The binder covers a hydrophobic patch on a Flavobacterium response regulator, formed by two helices and an adjoining loop and bordered by acidic side chains.

Target sequence: MQNHKNMQIALVDDDSDEATIFQIALELIGIDSKFNYYERAFDFLSHIENPKNSLPDIVFVDMKMPKISGQEMIAKIKENTRFDSIKAIIYTAHISEAQKLAMEAMGPYEFFIKPTELEDLIAMLKGIISNHK

Starting 93-residue minibinder: GRRRSRAEAEEAREVLIEIVRLFFIRVPFLRDPEDRREAFPVLRAFLRQARGASAEELRAVRRELGEEASAGEGEEGALEAVRILRRMARRRQ

All structures and binding effects described here are computed, not measured. The binder meets the patch through its helices 1 and 2. Each mutant is made from the parent, the best design up to that point, and compared with it. Target residues are marked "target"; all others belong to the binder.

## Mutant 1

Helix 1 takes leucine in place of Pro28, which has no stable target contact. Following this mutation, predicted binding is enhanced, and the mutant becomes the parent. Leu28 rests against target Leu118, probably extending the hydrophobic interface.

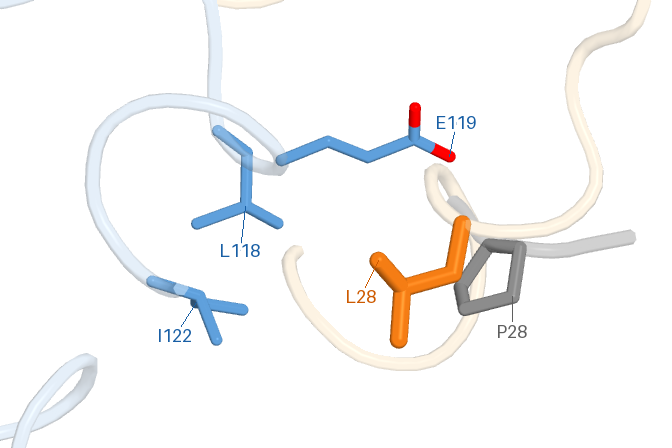
Leucine (orange) in place of Pro28 (gray), with target Leu118, Glu119 and Ile122 (blue). Throughout, dashed lines are the polar contacts of just the one model drawn; some don't hold up in repeat predictions, and the text doesn't count them.

## Mutant 2

Helix 2 takes alanine in place of Leu43, which touches target Ile21. Per the model, this probably leaves recognition intact, and the parent stays. Ala43 loses that contact and Phe24 loses target Ala25 and Leu28. New contacts from Arg36 to target Glu119 and Phe40 to target Pro115 may compensate.

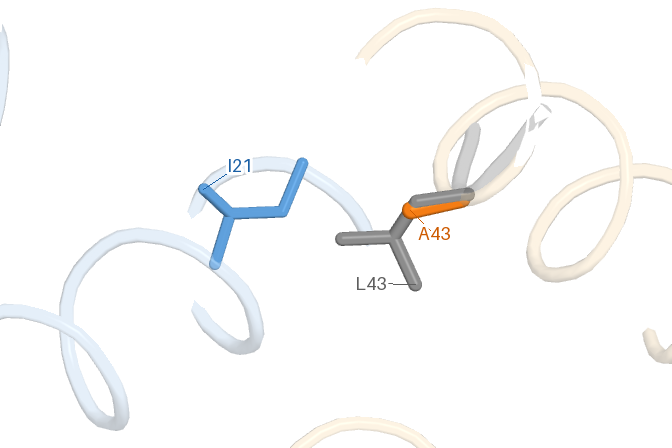
Alanine in place of Leu43, beside target Ile21.

## Mutant 3

This mutant has methionine in place of Gly1, glutamine in place of Arg36, arginine in place of Phe40 and proline in place of Arg51. Gly1 makes no contact, Arg36 grazes target Glu117 and Glu119, Phe40 nestles among target Ile21, Leu118 and Leu121, and Arg51 pairs with target Asp15 and Asp17.

Where these mutations are made, predicted affinity falls steeply. No reliable pose emerges; a charge in the hydrophobic site, lost salt bridges and a helix-breaking proline could each contribute.

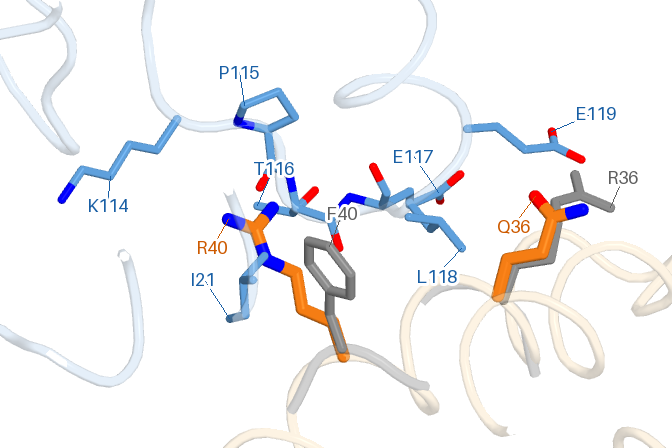
Arginine in place of Phe40 and glutamine in place of Arg36, overlaid on the parent's pose near target Ile21 and Glu119.

## Mutant 4

Helix 1 takes glutamine in place of Arg13, leucine in place of Phe24, proline in place of Ile25 and leucine in place of Arg26. Arg13 hydrogen-bonds to target Thr20, Phe24 covers target Ile21, Ile24, Ala25, Leu28 and Leu118, Ile25 grazes target Leu28, and Arg26 makes no contact.

The binder's modelled grip is tightened, and all four mutations carry forward. Pro25 settles against target Leu28, Leu24 keeps target Ile24 and Leu118, Gln13 only brushes target Thr20, and Leu26 stays clear. A closer local fit is plausible, but no single mutation can be credited.

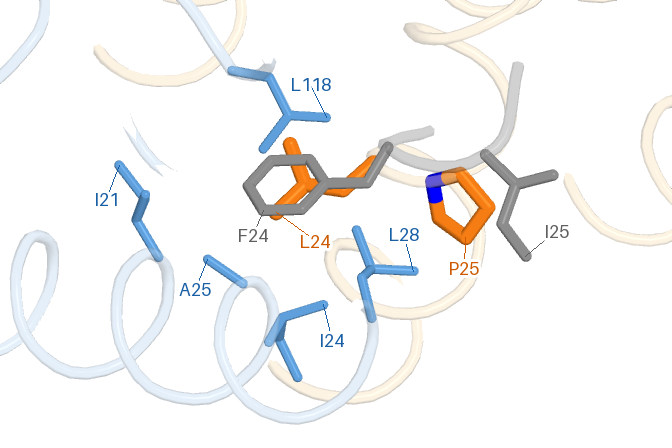
Leucine in place of Phe24 and proline in place of Ile25, with target Ile24, Leu28 and Leu118.

## Mutant 5

The mutations are isoleucine in place of Val20, glutamine in place of Arg21, methionine in place of Leu24 and tyrosine in place of Leu47. The first three positions contact target Ile24, Arg21 also pairs with target Glu27, and Leu47 lies against target Asp17 and Ile21.

Their computed effect is to weaken binding greatly. The binder cannot be placed with confidence, perhaps because of crowding and the lost salt bridge.

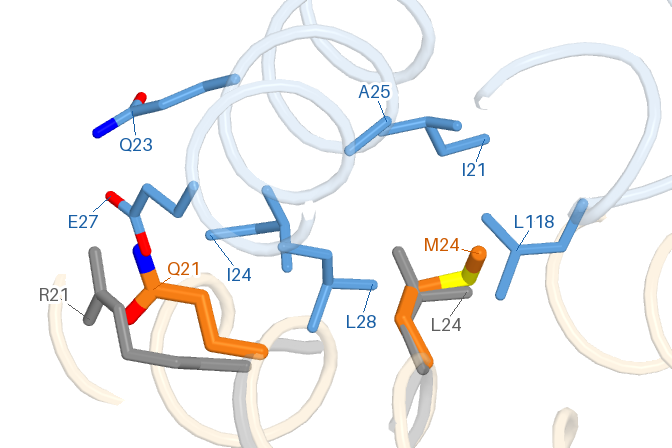
Methionine in place of Leu24 and glutamine in place of Arg21, overlaid on the parent's pose near target Ile24 and Glu27.

## Mutant 6

Arginine in place of Phe40, at the hydrophobic site, accompanies three mutations outside the interface: glutamate in place of Leu22, methionine in place of Leu30 and threonine in place of Leu79. Following these changes, predicted binding is sharply reduced. The pose is uncertain. Losing the ring is a likely cause, although the polar replacements for leucine could also destabilize the fold.

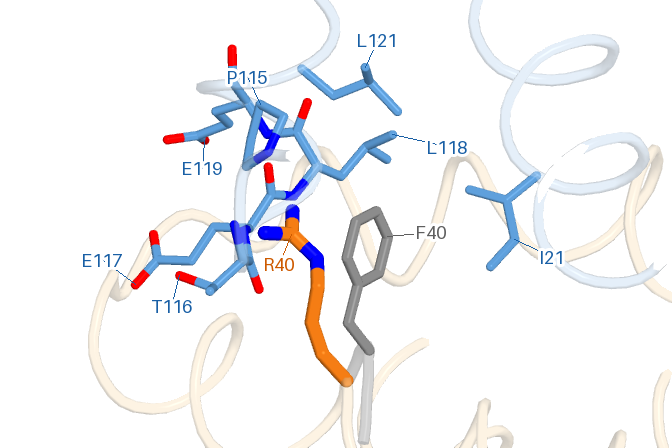
Arginine in place of Phe40, overlaid on the parent's pose near target Ile21, Leu118 and Leu121.

## Mutant 7

Helix 1 takes isoleucine in place of Leu28, which contacts target Leu118. Per the model, this probably impairs recognition severely. Ile28 hardly reaches that residue. Branching close to the backbone may suit the site and helix poorly, but the contacts alone do not explain so large a loss.

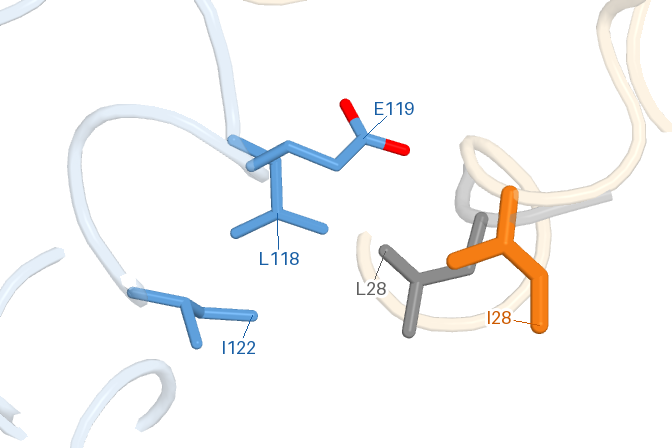
Isoleucine in place of Leu28, with target Leu118 and Ile122.

## Mutant 8

This mutant has arginine in place of Ala9, lysine in place of Leu16, threonine in place of Ile17 and valine in place of Ala89. Only Ile17 reaches the interface, brushing target Thr20 and Ile24.

Where these mutations are made, predicted affinity climbs, giving a new parent. Lys16 forms a salt bridge with target Asp17 and Thr17 sits against target Thr20, while Arg44 loses target Ile21. Arg9 and Val89 make no contact. The added charge pair may drive the gain, though it is not tested alone.

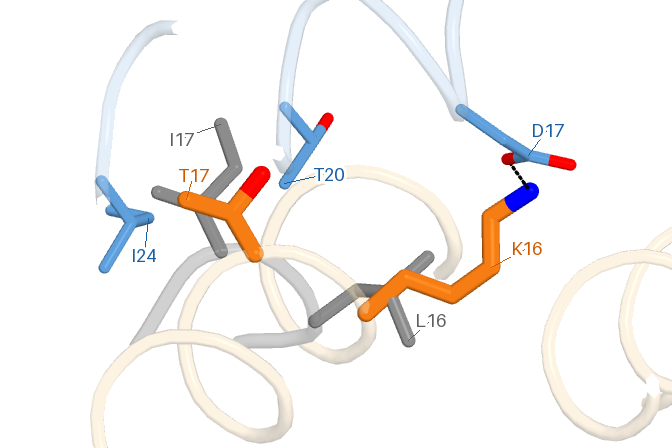
Threonine in place of Ile17 and lysine in place of Leu16, with target Asp17 and Thr20.

## Mutant 9

The binder is altered by histidine in place of Lys16, tyrosine in place of Leu24, methionine in place of Arg37 and lysine in place of Phe40. Lys16 pairs with target Asp17, Arg37 leans on target Glu117, and Leu24 and Phe40 share target Leu118.

Its modelled grip is greatly loosened, leaving no dependable pose. Lysine probably suits the hydrophobic site poorly, and mostly neutral histidine is a weak partner for aspartate.

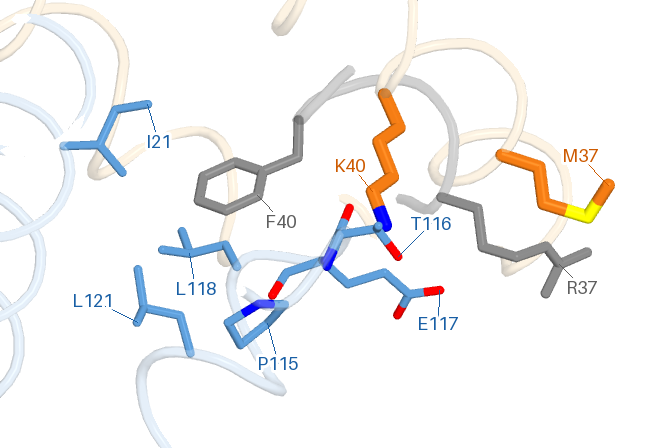
Lysine in place of Phe40 and methionine in place of Arg37, overlaid on the parent's pose near target Glu117 and Leu118.

## Mutant 10

Helix 2 takes tryptophan in place of Phe40, which contacts target Ile21, Pro115 through Leu118, and Leu121. What this does to predicted binding is weaken it. Trp40 loses target Pro115 and Leu121, suggesting that the larger ring cannot seat as deeply.

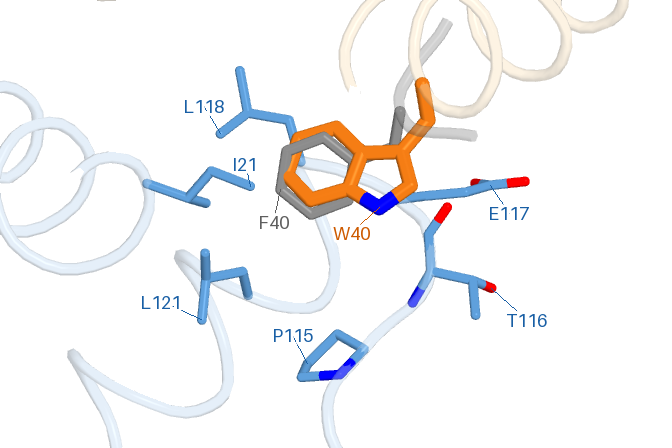
Tryptophan in place of Phe40, with target Ile21, Pro115 and Leu121.

## Mutant 11

The mutations are histidine in place of Gln13, isoleucine in place of Val20, alanine in place of Arg21 and phenylalanine in place of Leu43. In this parent, Gln13 hydrogen-bonds to target Thr20, Val20 touches target Thr20 and Ile24, Arg21 pairs with target Glu27, and Leu43 meets target Ile21.

Following these mutations, computed binding is much reduced. Ile20 and Phe43 keep their partners and Leu28 gains target Ile122. However, the hydrogen bond, the salt bridge and Phe40's contact with target Leu121 disappear, which plausibly explains the decline.

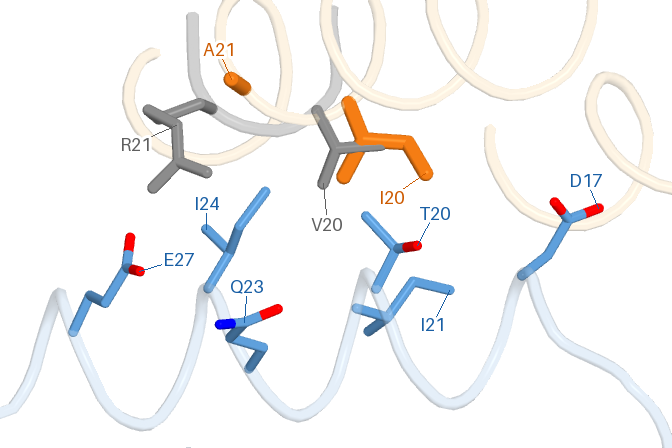
Isoleucine in place of Val20 and alanine in place of Arg21, with target Thr20, Ile24 and Glu27.

## Mutant 12

This mutant has alanine in place of Arg21, proline in place of Leu28, arginine in place of Leu47 and histidine in place of Arg51. The original arginines pair with target Glu27, Asp15 and Asp17, and the leucines cover target Leu118, Asp17 and Ile21.

Per the model, recognition is probably much impaired. No convincing pose remains, possibly because salt bridges and hydrophobic packing are removed together.

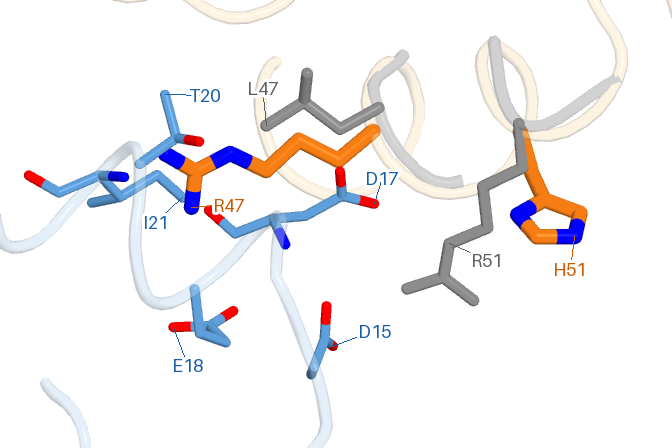
Arginine in place of Leu47 and histidine in place of Arg51, overlaid on the parent's pose near target Asp15, Asp17 and Ile21.

## Mutant 13

The mutations are methionine in place of Leu24, asparagine in place of Leu28, phenylalanine in place of Leu43 and glutamine in place of Arg44. The leucines cover target Ile24, Leu118 and Ile21, while Arg44 engages target Glu18 and the backbone of target Pro115.

Where these changes are made, expected affinity drops sharply. The pose is unresolved, but a polar residue at position 28 and the lost charge at 44 are plausible causes.

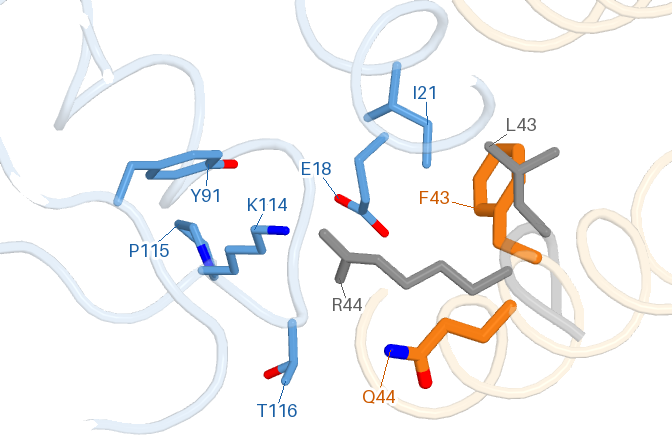
Glutamine in place of Arg44 and phenylalanine in place of Leu43, overlaid on the parent's pose near target Glu18, Ile21 and Pro115.

## Mutant 14

The binder is altered by tyrosine in place of Leu24, lysine in place of Pro25, histidine in place of Phe40 and threonine in place of Arg48. The first three positions cover the hydrophobic patch, and Arg48 skims target Asp17.

Its predicted grip is greatly loosened. Tyr24 adds target Ile21 and Leu28, but His40 retains only target Thr116 and Glu117, and Lys25 and Thr48 make marginal contact. Thr17, Val27 and Leu43 also lose their packing, suggesting a poorer fit across the patch.

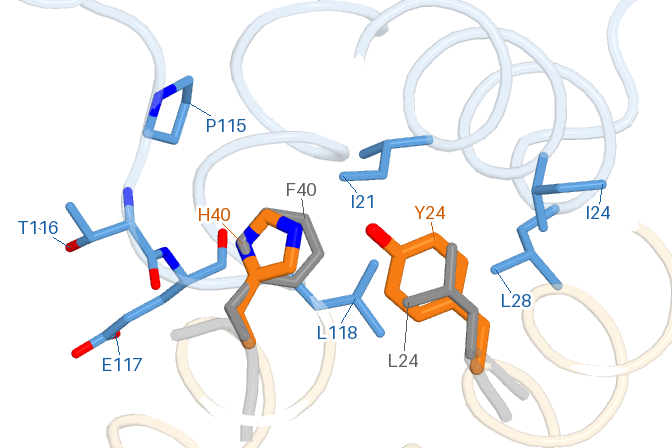
Histidine in place of Phe40 and tyrosine in place of Leu24, with target Ile21, Ile24 and Leu118.

## Mutant 15

Helix 2 takes lysine in place of Arg48, which skims target Asp17. The computed effect is to leave binding about as it is, and the parent is retained. Lys48 keeps both the charge and the faint contact, which probably explains the tolerance.

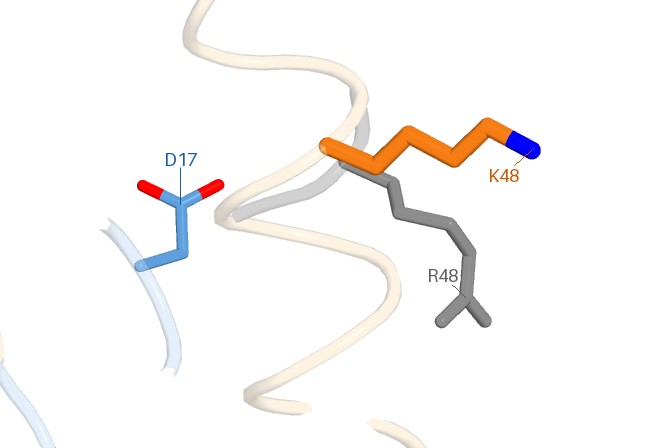
Lysine in place of Arg48, beside target Asp17.

## Mutant 16

The N-terminus takes serine in place of Gly1, which lies off the interface. Following this mutation, predicted binding is essentially unaltered, and the parent stays. Ser1 also makes no contact, so little effect is expected.

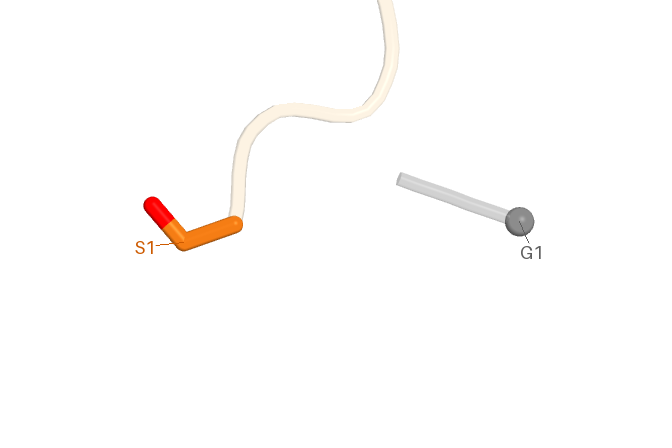
Serine in place of Gly1, with the parent overlaid on the mutant's pose and no target residue nearby.

## Mutant 17

A loop takes alanine in place of Gly72, which does not reach the target. Per the model, this probably leaves recognition intact, and the mutation is not adopted. Ala72 is apparently too distant to matter.

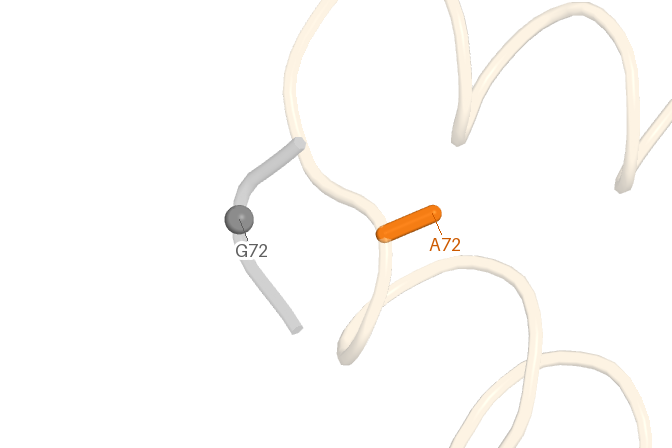
Alanine in place of Gly72, with the parent overlaid on the mutant's pose and no target residue in range.

## Final design and target preferences

The best design is mutant 8, which also carries the mutations of mutants 1 and 4. Its interface is confidently modelled, and its predicted binding is far better than that of the starting design.

Final sequence: GRRRSRAEREEAQEVKTEIVRLFLPLVLFLRDPEDRREAFPVLRAFLRQARGASAEELRAVRRELGEEASAGEGEEGALEAVRILRRMVRRRQ

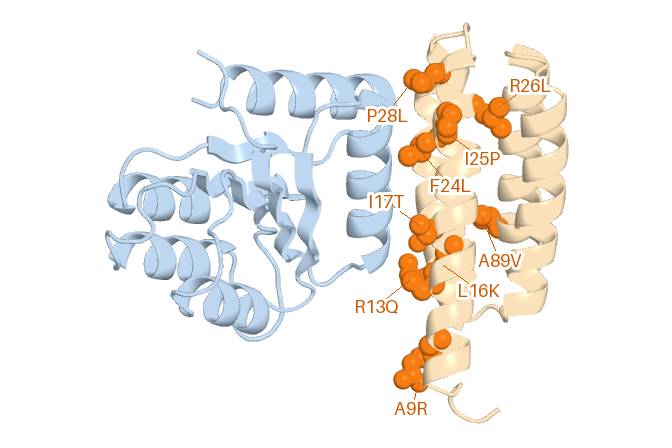
The final complex, with the target pale blue, the binder pale orange and side chains that differ from the start as orange spheres.

The predictions favor a closely fitted hydrophobic center. The clearest preferences are phenylalanine at binder position 40, among target Ile21, Leu118 and Leu121, and leucine at 28, against target Leu118. Val20, Leu24, Pro25, Val27 and Leu47 complete the nonpolar face, while position 43 tolerates alanine.

Around this center, the favored design matches acids with bases: Lys16 with target Asp17, Arg21 with target Glu27, Arg36 with target Glu119, Arg44 with target Glu18, and Arg51 with target Asp15 and Asp17. Polar Gln13 and Thr17 meet target Thr20. These positions change only in combination with others, so their individual worth is uncertain.

The predictions disfavor tryptophan at 40 and isoleucine or proline at 28. Combinations that put charged or polar residues at either position, or that remove the salt-bridging side chains, also fare poorly in the model.